# Single edits to a nanobody against a HAAT-family ATP-binding protein

The target is amino acid/amide ABC transporter ATP-binding protein 1 (HAAT family) from Pseudomonadota, or possibly one domain of it.

Target sequence: MTEPVLSTHALTKRFGALVANEAVSLDLRPGEVHALIGPNGAGKSTLVGQICGAIKPDEGRVQFLGRDVTEQSTRTRARSGLGRTFQISALAMEDSVLQNVVLGAMGAAGTVWHFLRPAMKDLTIRQKAEQALERVGLSDLASLRTGEISHGQRRRLEVAVALTLSPKAFVMDEPMAGLGAEGTRELTALLDELRQEAPILLVEHDMDVVFSLADRITVLNYGRVIATGSTAEIRSDPEVRRAYLGEES

Starting nanobody, numbered sequentially rather than by an antibody scheme: QVQLQESGGGLVQAGGSLRLSCTTSGFTSSIKIMSWFRQAPGEEREFVGAISWRGGDTDYADSVKGRFTISRDNAKNTFYLQMNSLKTEDTAVYYCAAEVGFWFLGTKPEDYDYWGQGTQVTVSS

Here is the predicted structure of the unmutated complex.
């Protein structure tokens, strides 16, 4: 039996009278892409927030690498290898592509606050940052200002930053949003390679991406899991169809 | 626009086999699901089976499971219905259909946007 890298156990979160998540359990297995889908307002962002430590559950728990991390901060979970990508304001748009990755590598090294000015000249940190850029195909853009590269290139840059932390799992929240067809294809190929290093919990609404990458799919509706299964099972599940097309169909 | 053309229909004895083809043309990159339906005289179109364009996920009507297989050849833009162990009840006009708007493996005719003209399959006793 393969132990999950990440799991939730009956996570519940209320905001006043709204039950944004109700007894939500899922797991993420080694080598897996597990997609989390559902209609708008289904509770996906709240669930991701509870997993990553941004939102404290009212009930239930989160386990990561065999440990209960429910009470741990976002920072502590990230240092333990829970890599969340695609957060708003994760990139410094006025800094170079390389400078953004160097900042990630500084955090991964656990370096006590040295004078930050020399970090660009630290060979170990710089080599980690350059290797991460090479992994995502951005080495040629290292000196460009981050605001000058495309949205698809910035998505790959966010992956490079996450890689400097040596993640044991990724949580990716709508990584394809705002990309064109080519950017989506390129990022999809990158994510398919990355699953070999760390499993991916993928929140996505682009169903072509979901069906091309996911091994398993969990569907949320009104804060609850209504189905978990393979792509074939989800494509044929009448409750899933009803959730996307309307309550009475 | 997507254009669909069936071929391969004909007369076959009960217990026999027949392979239908559906050739797709036009704006085929938009296709999400391909399906086969059939219609006997005086009846409504009945779902036979479907296959996703990507991934090859399939679903079949209970009346044909284990006997019929849907497959595709992306290089030829062609989908196939292999029909084995045919019964007289399988006699019908067979249609291929395409869905471009949704990823669910639909089982109702209204789930599909484009239709072929049909090909007759007759199974004799």
């Amino acid at each position: 039996m393969t132990e999950p890298v990440l799991s939730t156990h009956a996570l519940t979160k209320r905001f006043g009278a709204l039950v944004a998540n109700e007894a939500v359990s899922l797991d993420l297995r080694p080598g897996e892409v597990h997609a989390l889908i559902g209609p708008n307002g289904a509770g996906k962002s709240t669930l991701v927030g509870q997993i990553c430590g941004a939102i404290k559950p009212d009930e239930g728990r989160v386990q990561f690498l065999g440990r209960d991390v429910t009470e741990q901060s976002t920072r502590t979970r990230a240092r333990s290898g829970l890599g969340r990508t695609f957060q708003i304001s994760a990139l410094a748009m006025e800094d170079s592509v390389l400078q953004n990755v160097v900042l990630g590598a500084m955090g991964a090294a656990g370096t006590v606050w040295h004078f930050l000015r020399p970090a660009m000249k630290d060979l170990t940190i710089r080599q980690k940052a350059e290797q991460a850029l090479e992994r995502v195909g951005l080495s040629d853009l290292a000196s460009l200002r981050t605001g000058e590269i495309s949205h698809g290139q910035r998505r790959r840059l966010e992956v490079a930053v996450a890689l400097t932390l040596s993640p044991k799992a990724f949580v990716m929240d709508e990584p394809m949003a705002g990309l064109g067809a080519e950017g989506t294809r390129e990022l999809t190929a990158l994510l398919d390679e990355l699953r070999q290093e760390a499993p991916i919990l993928l929140v996505e609404h682009d169903m072509d991406v979901v069906f091309s990458l996911a091994d398993r799919i969990t569907v949320l509706n009104y804060g609850r899991v209504i189905a978990t299964g393979s792509t074939a099972e989800i494509r044929s599940d009448p409750e899933v169809r009803r959730a996307y097309l309307g309550e009475e169909s | 626009q997507v254009q669909l053309q069936e071929s391969g229909g004909g007369l076959v004895q009960a217990g026999g086999s027949l392979r239908l083809s559906c050739t797709t043309s036009g704006f085929t990159s938009s296709i999400k699901i391909m399906s086969w339906f059939r219609q006997a005289p005086g009846e409504e179109r009945e779902f036979v089976g479907a296959i996703s364009w990507r991934g090859g996920d399939t679903d079949y009507a209970d009346s044909v499971k284990g006997r019929f297989t849907i497959s595709r050849d992306n290089a030829k833009n062609t989908f196939y219905l292999q029909m084995n162990s045919l019964k007289t009840e399988d006699t019908a006009v067979y249609y291929c259909a395409a869905e471009v708007g949704f990823w669910f493996l639909g089982t109702k005719p209204e789930d599909y946007d484009y239709w072929g003209q049909g090909t007759q399959v007759t199974v004799s006793s």

All structures and binding effects here are computed rather than measured, and experiments might show otherwise.

## Round 1: L105K

The main point about L105K is that it is predicted to weaken the interaction with the target greatly. In the binder's CDR3, L105 rests against target R235, and their backbones share a hydrogen bond. With lysine, no reliable bound pose emerges. A positive charge beside the arginine is plausibly a poor substitute for nonpolar packing. The starting nanobody remains the working design.

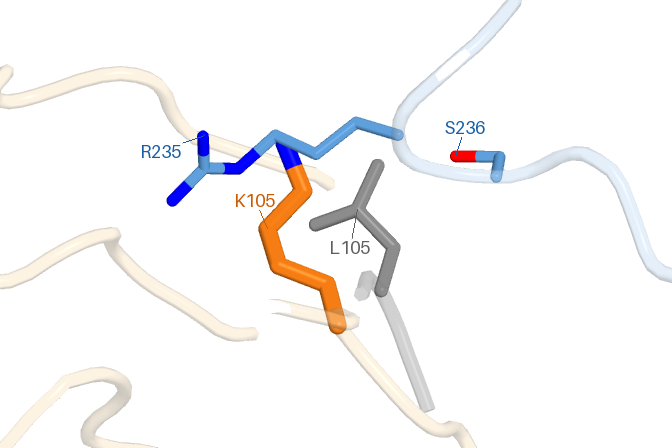
L105K beside target R235 and S236, with the old side chain gray, the new one orange and target residues blue. Each close-up shows one of several predicted models, with close polar atoms joined by dashes; the discussion ignores those that don't recur across predictions.

## Round 2: K32R

Introducing K32R gives a steep decline in predicted binding. K32, in CDR1, forms a salt bridge with target D208, whereas the arginine variant cannot be placed with confidence. Since the charge is conserved, the site may depend on lysine's reach or compact tip. K32 stays.

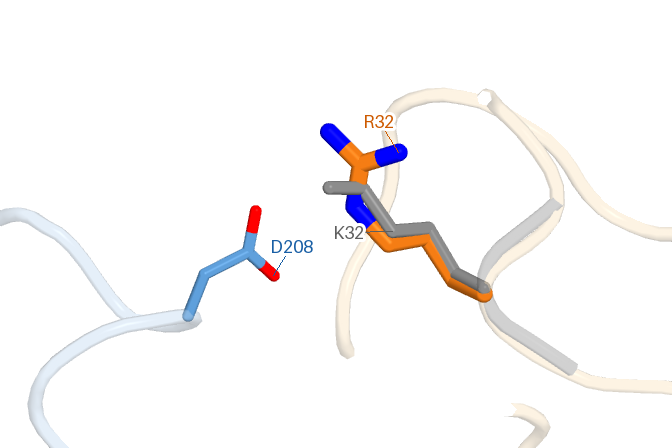
K32R laid onto the working design's pose, with target D208.

## Round 3: S52D

Grafting S52D onto the working design sharply loosens its modelled grip on the target. S52, in CDR2, lies against target R235. Aspartate might seem a natural partner for arginine, yet the variant has no dependable pose. The position may lack room for a larger, charged group, especially as binder D57 already pairs with R235. Serine is kept.

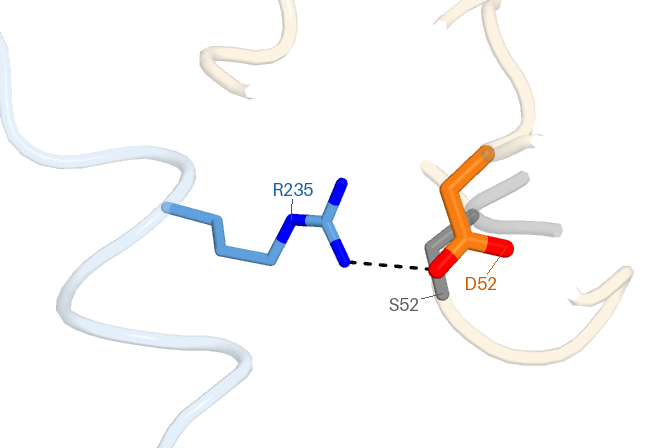
S52D next to target R235.

## Round 4: W103Y

Note that W103Y is expected to weaken the complex. W103, in CDR3, packs against target M207, F211, R235, V240 and Y244, a largely hydrophobic helical surface, and has a backbone hydrogen bond with R235. Tyrosine may cover this surface less well without gaining anything in return, although its pose is too uncertain to tell. The edit is dropped.

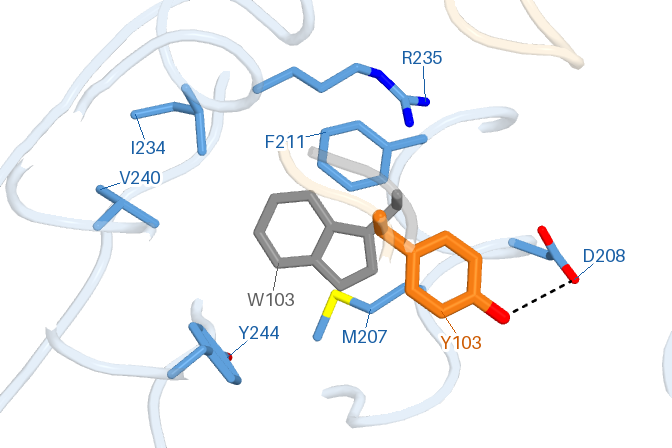
W103Y among target M207, D208, F211, R235, V240 and Y244.

## Round 5: W103H

W103H strengthens predicted binding to the target. Histidine keeps the packing against target M207 and F211 and the backbone hydrogen bond with R235. It gives up packing on R235, V240 and Y244, but adds a hydrogen bond to target D208.

The surrounding interface also shifts. Binder D59 now touches target S236, binder E99 forms a salt bridge with target R241, and binder F104 leaves target S236 and D237 and reaches F211. Binder R54 stops packing against D208. A compact polar ring may both satisfy D208 and make room for F104 on the hydrophobic surface. W103H enters the working design.

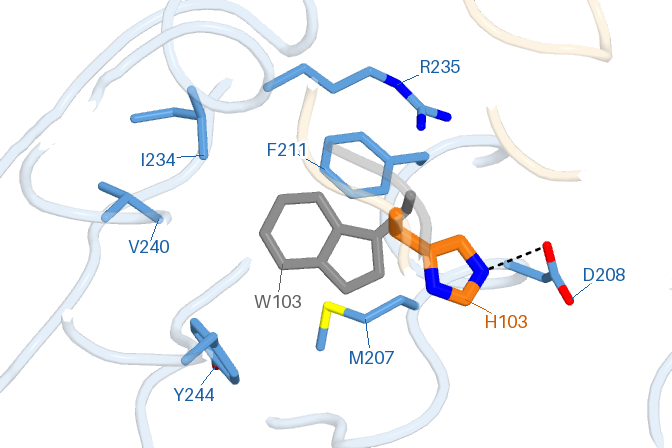
W103H among target M207, D208, F211, R235, V240 and Y244.

## Round 6: G106D

What matters about G106D is that it severely weakens the computed interaction. G106, in CDR3, only grazes target R241, and the aspartate variant yields no trustworthy pose. That faint contact does not explain the loss; the loop may need glycine's flexibility or small size. Glycine stays.

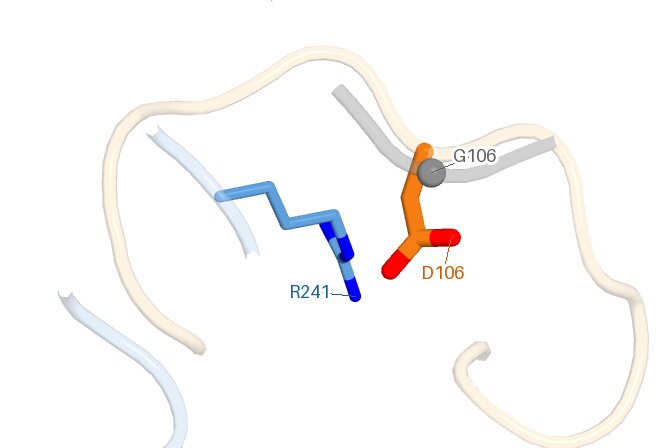
G106D overlaid on the working design's pose, near target R241.

## Round 7: F104Y

Introduce F104Y and the result is a large decline in predicted binding. In CDR3, F104 now nestles among target F211, I234, R235, V240, R241 and Y244, with a backbone hydrogen bond to R241. The tyrosine variant's placement is unresolved. Its extra hydroxyl probably suits this largely nonpolar pocket poorly, and the edit is not retained.

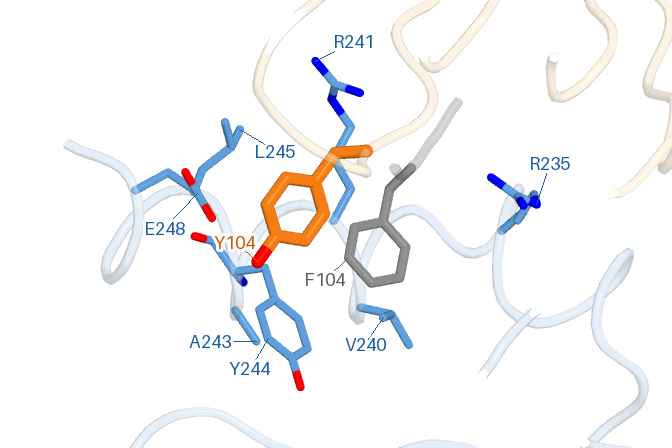
F104Y laid onto the working design's pose, with target residues including R235, V240, R241, Y244 and L245.

## Round 8: S52R

Adding S52R to the working design greatly loosens its predicted hold on the target. Serine's contact with target R235 gives way to a complex that cannot be modelled reliably. Charge repulsion may contribute, but aspartate also fares badly here, so crowding is the likelier shared cause. S52 remains.

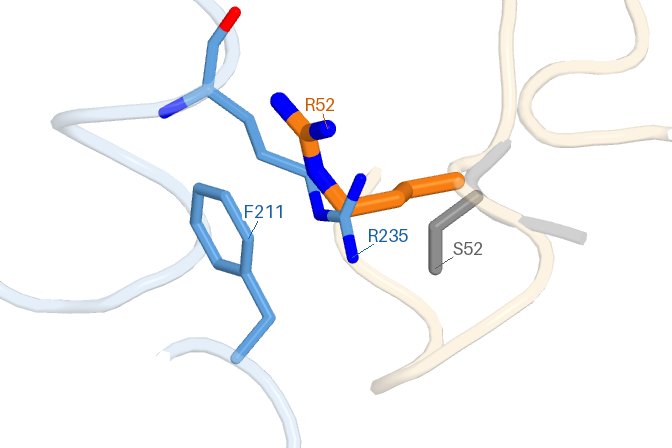
S52R overlaid on the working design's pose, with target F211 and R235.

## Round 9: G106Y

G106Y is expected to destabilize the complex severely. Glycine merely brushes target R241, and with tyrosine no convincing arrangement is found. An acidic and an aromatic side chain are both costly, which suggests a limit on space or backbone shape at this point in CDR3. The working design is unchanged.

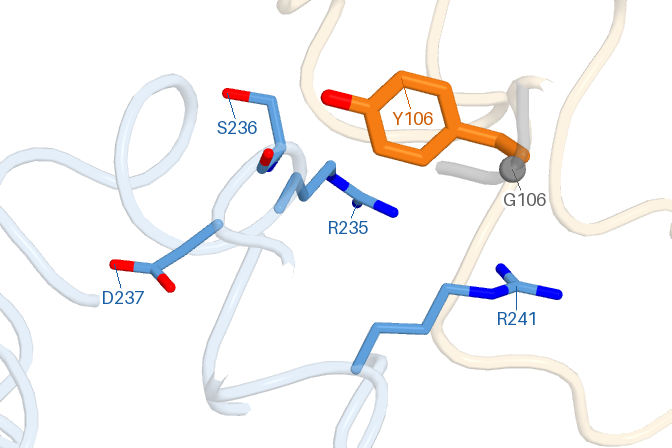
G106Y laid onto the working design's pose, with target R235, S236, D237 and R241.

## Round 10: D111G

D111G greatly weakens modelled binding. D111, late in CDR3, lies against target R241 and forms a salt bridge with it. Glycine removes the side chain, and the pose becomes uncertain. The ion pair appears important even though binder E99 also engages R241, and added loop flexibility could compound the loss. D111 is kept.

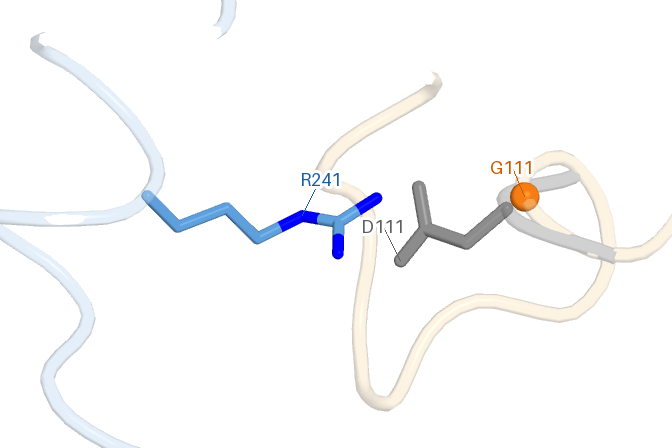
D111G overlaid on the working design's pose, with target R241.

## Round 11: H103K

The thing to know about H103K is that it is predicted to weaken the interaction drastically. H103 packs against target M207 and F211 while hydrogen-bonding to D208. Lysine could in principle pair with that aspartate, but no credible pose results. A flexible, charged chain presumably cannot replace a ring against the hydrophobic residues. Histidine stays.

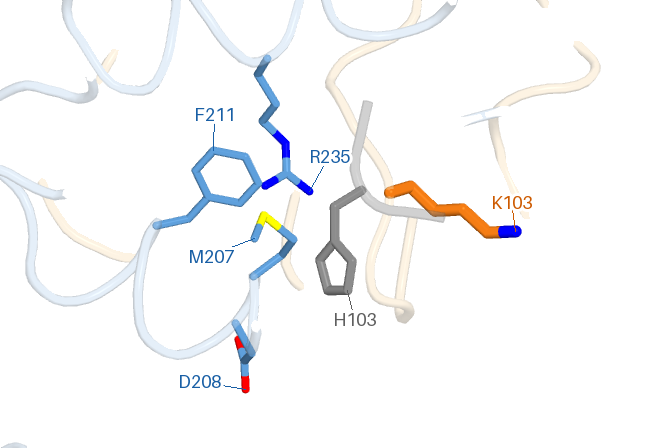
H103K with target M207, D208, F211 and R235.

## Round 12: S52E

Introducing S52E brings a sharp fall in computed binding. Where serine sits against target R235, glutamate leaves the binder without a well-defined placement. Aspartate, arginine and glutamate all do poorly, consistent with a need for a small, neutral residue, although size and charge are not tested separately. The edit is discarded.

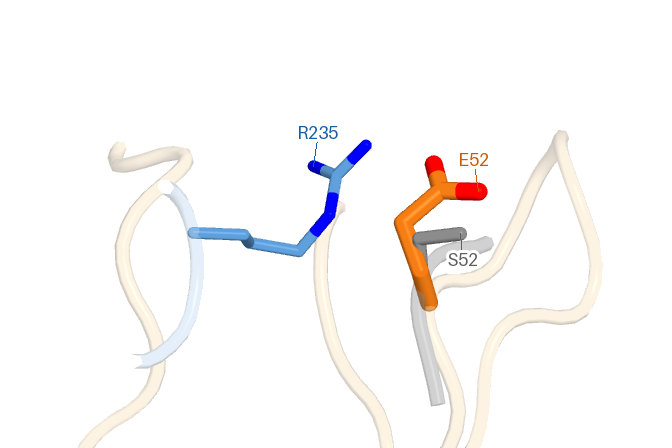
S52E next to target R235.

## Round 13: L105F

Grafting L105F onto the working design greatly improves its predicted grip on the target. Like leucine, phenylalanine packs against target R235 and S236 and keeps the backbone-to-backbone hydrogen bond with R235, but a backbone hydrogen bond with target R241 is lost. Elsewhere, binder D59 gains a hydrogen bond to S236, and binder F104 no longer rests on R235.

The contacts alone do not account for so large a gain. A broad, uncharged ring may lie more favorably against the arginine, which would also fit the poor result with lysine. L105F joins W103H in the working design.

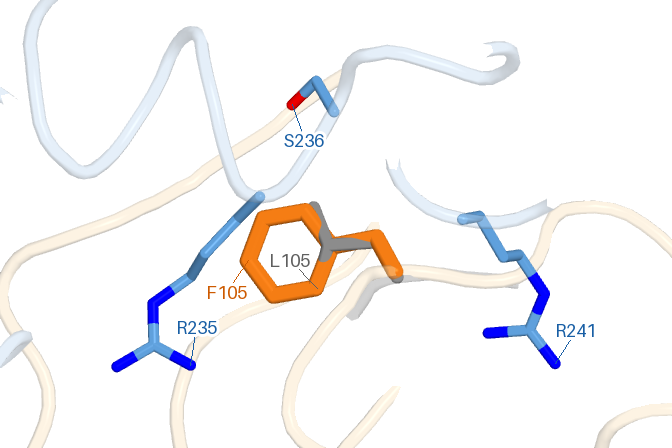
L105F with target R235, S236 and R241.

## Round 14: F104M

Note that F104M is expected to weaken the complex. Methionine preserves the packing against target F211, V240, R241 and Y244 and the backbone hydrogen bond with R241, but trades contact with I234 for R235. A flexible nonpolar chain seems to fit this pocket better than tyrosine, yet to fill it less well than phenylalanine. F104 is retained.

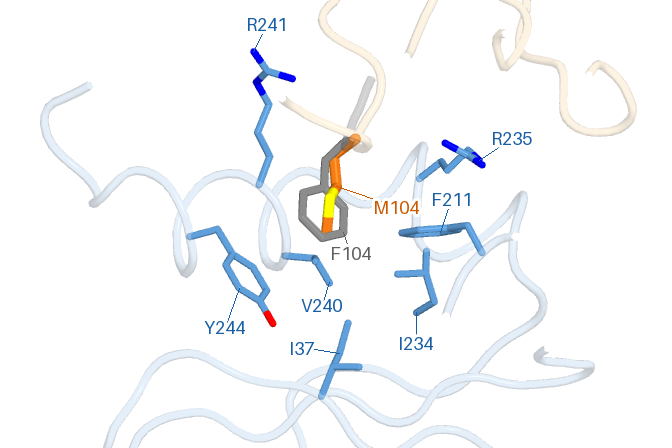
F104M among target I37, F211, I234, R235, V240, R241 and Y244.

## Round 15: H103Q

H103Q weakens predicted binding. Glutamine reproduces histidine's packing against target M207 and F211, its hydrogen bond to D208 and its backbone hydrogen bond with R235, and it adds a further hydrogen bond to R235. These contacts do not explain the decline, though histidine's rigid ring may be a better fit. H103 remains.

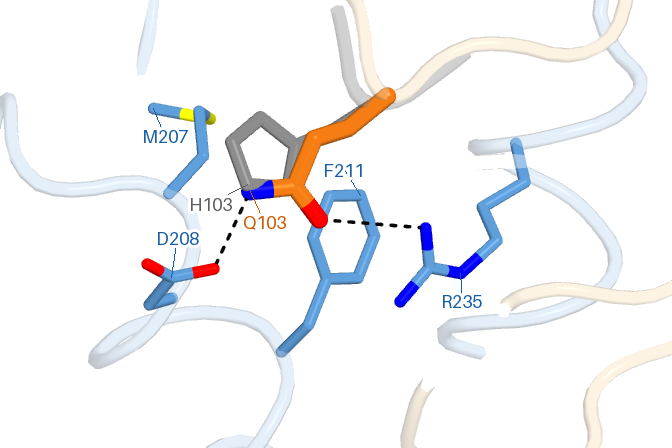
H103Q with target M207, D208, F211 and R235.

## Round 16: D59A

The main point about D59A is that it leaves the modelled interaction about the same. D59, in CDR2, touches target S236 and hydrogen-bonds to it, whereas alanine scarcely reaches it. That bond apparently contributes little, perhaps because water serves as well. The working design keeps D59.

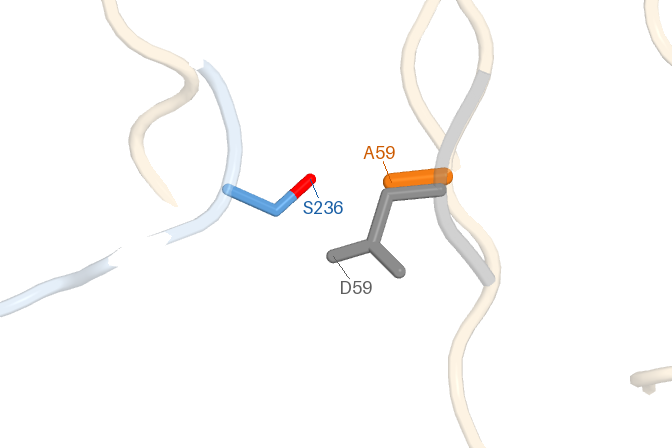
D59A next to target S236.

## Round 17: D57E

Introduce D57E and predicted binding declines. D57, in CDR2, packs against target T231, A232 and R235, hydrogen-bonds to T231 and the backbone of A232, and forms a salt bridge with R235. Glutamate keeps all of these except the bond to the A232 backbone. Its extra methylene probably positions the carboxylate less well, and D57 stays.

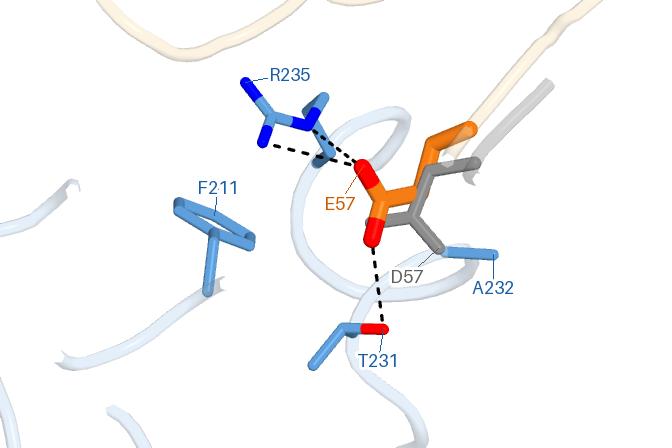
D57E with target F211, T231, A232 and R235.

## The resulting design

The best design overall carries W103H and L105F, and is predicted to bind far better than the starting nanobody, with a confidently modelled interface.

Final sequence: QVQLQESGGGLVQAGGSLRLSCTTSGFTSSIKIMSWFRQAPGEEREFVGAISWRGGDTDYADSVKGRFTISRDNAKNTFYLQMNSLKTEDTAVYYCAAEVGFHFFGTKPEDYDYWGQGTQVTVSS

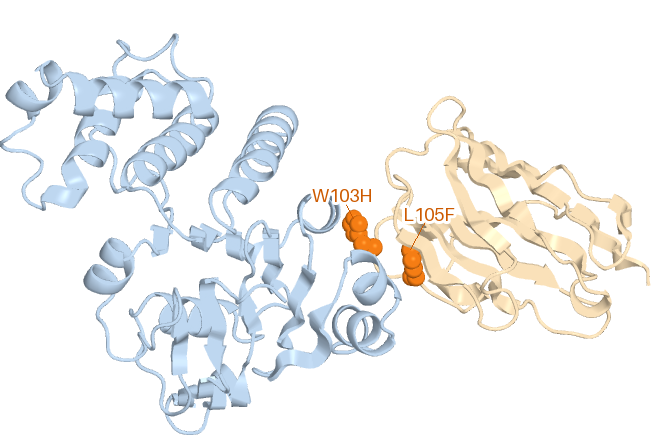
The whole final complex, with the target pale blue, the binder pale orange and the side chains of binder H103 and F105 as orange spheres.

## What the predictions favor

The predictions favor a run of ring-bearing CDR3 residues against the target's helices. Binder position 103 does best with histidine, which touches target M207 and F211 while bonding to D208. Phenylalanine is preferred at 104, in the pocket lined by target F211, I234, V240 and Y244, and at 105, against target R235 and S236. Binder F102 covers target R241, Y244 and L245, but is untested.

Around this core, the modelled interface pairs binder K32 with target D208, binder D57 with target R235, and binder D111 and the untested E99 with target R241. Even the charge-preserving edits K32R and D57E reduce predicted binding, whereas binder position 59 tolerates alanine.

On the binder, the predictions argue against larger, charged residues at 52, replacing glycine at 106, lysine at 103 or 105, tyrosine at 103 or 104, and removing the acidic side chain at 111.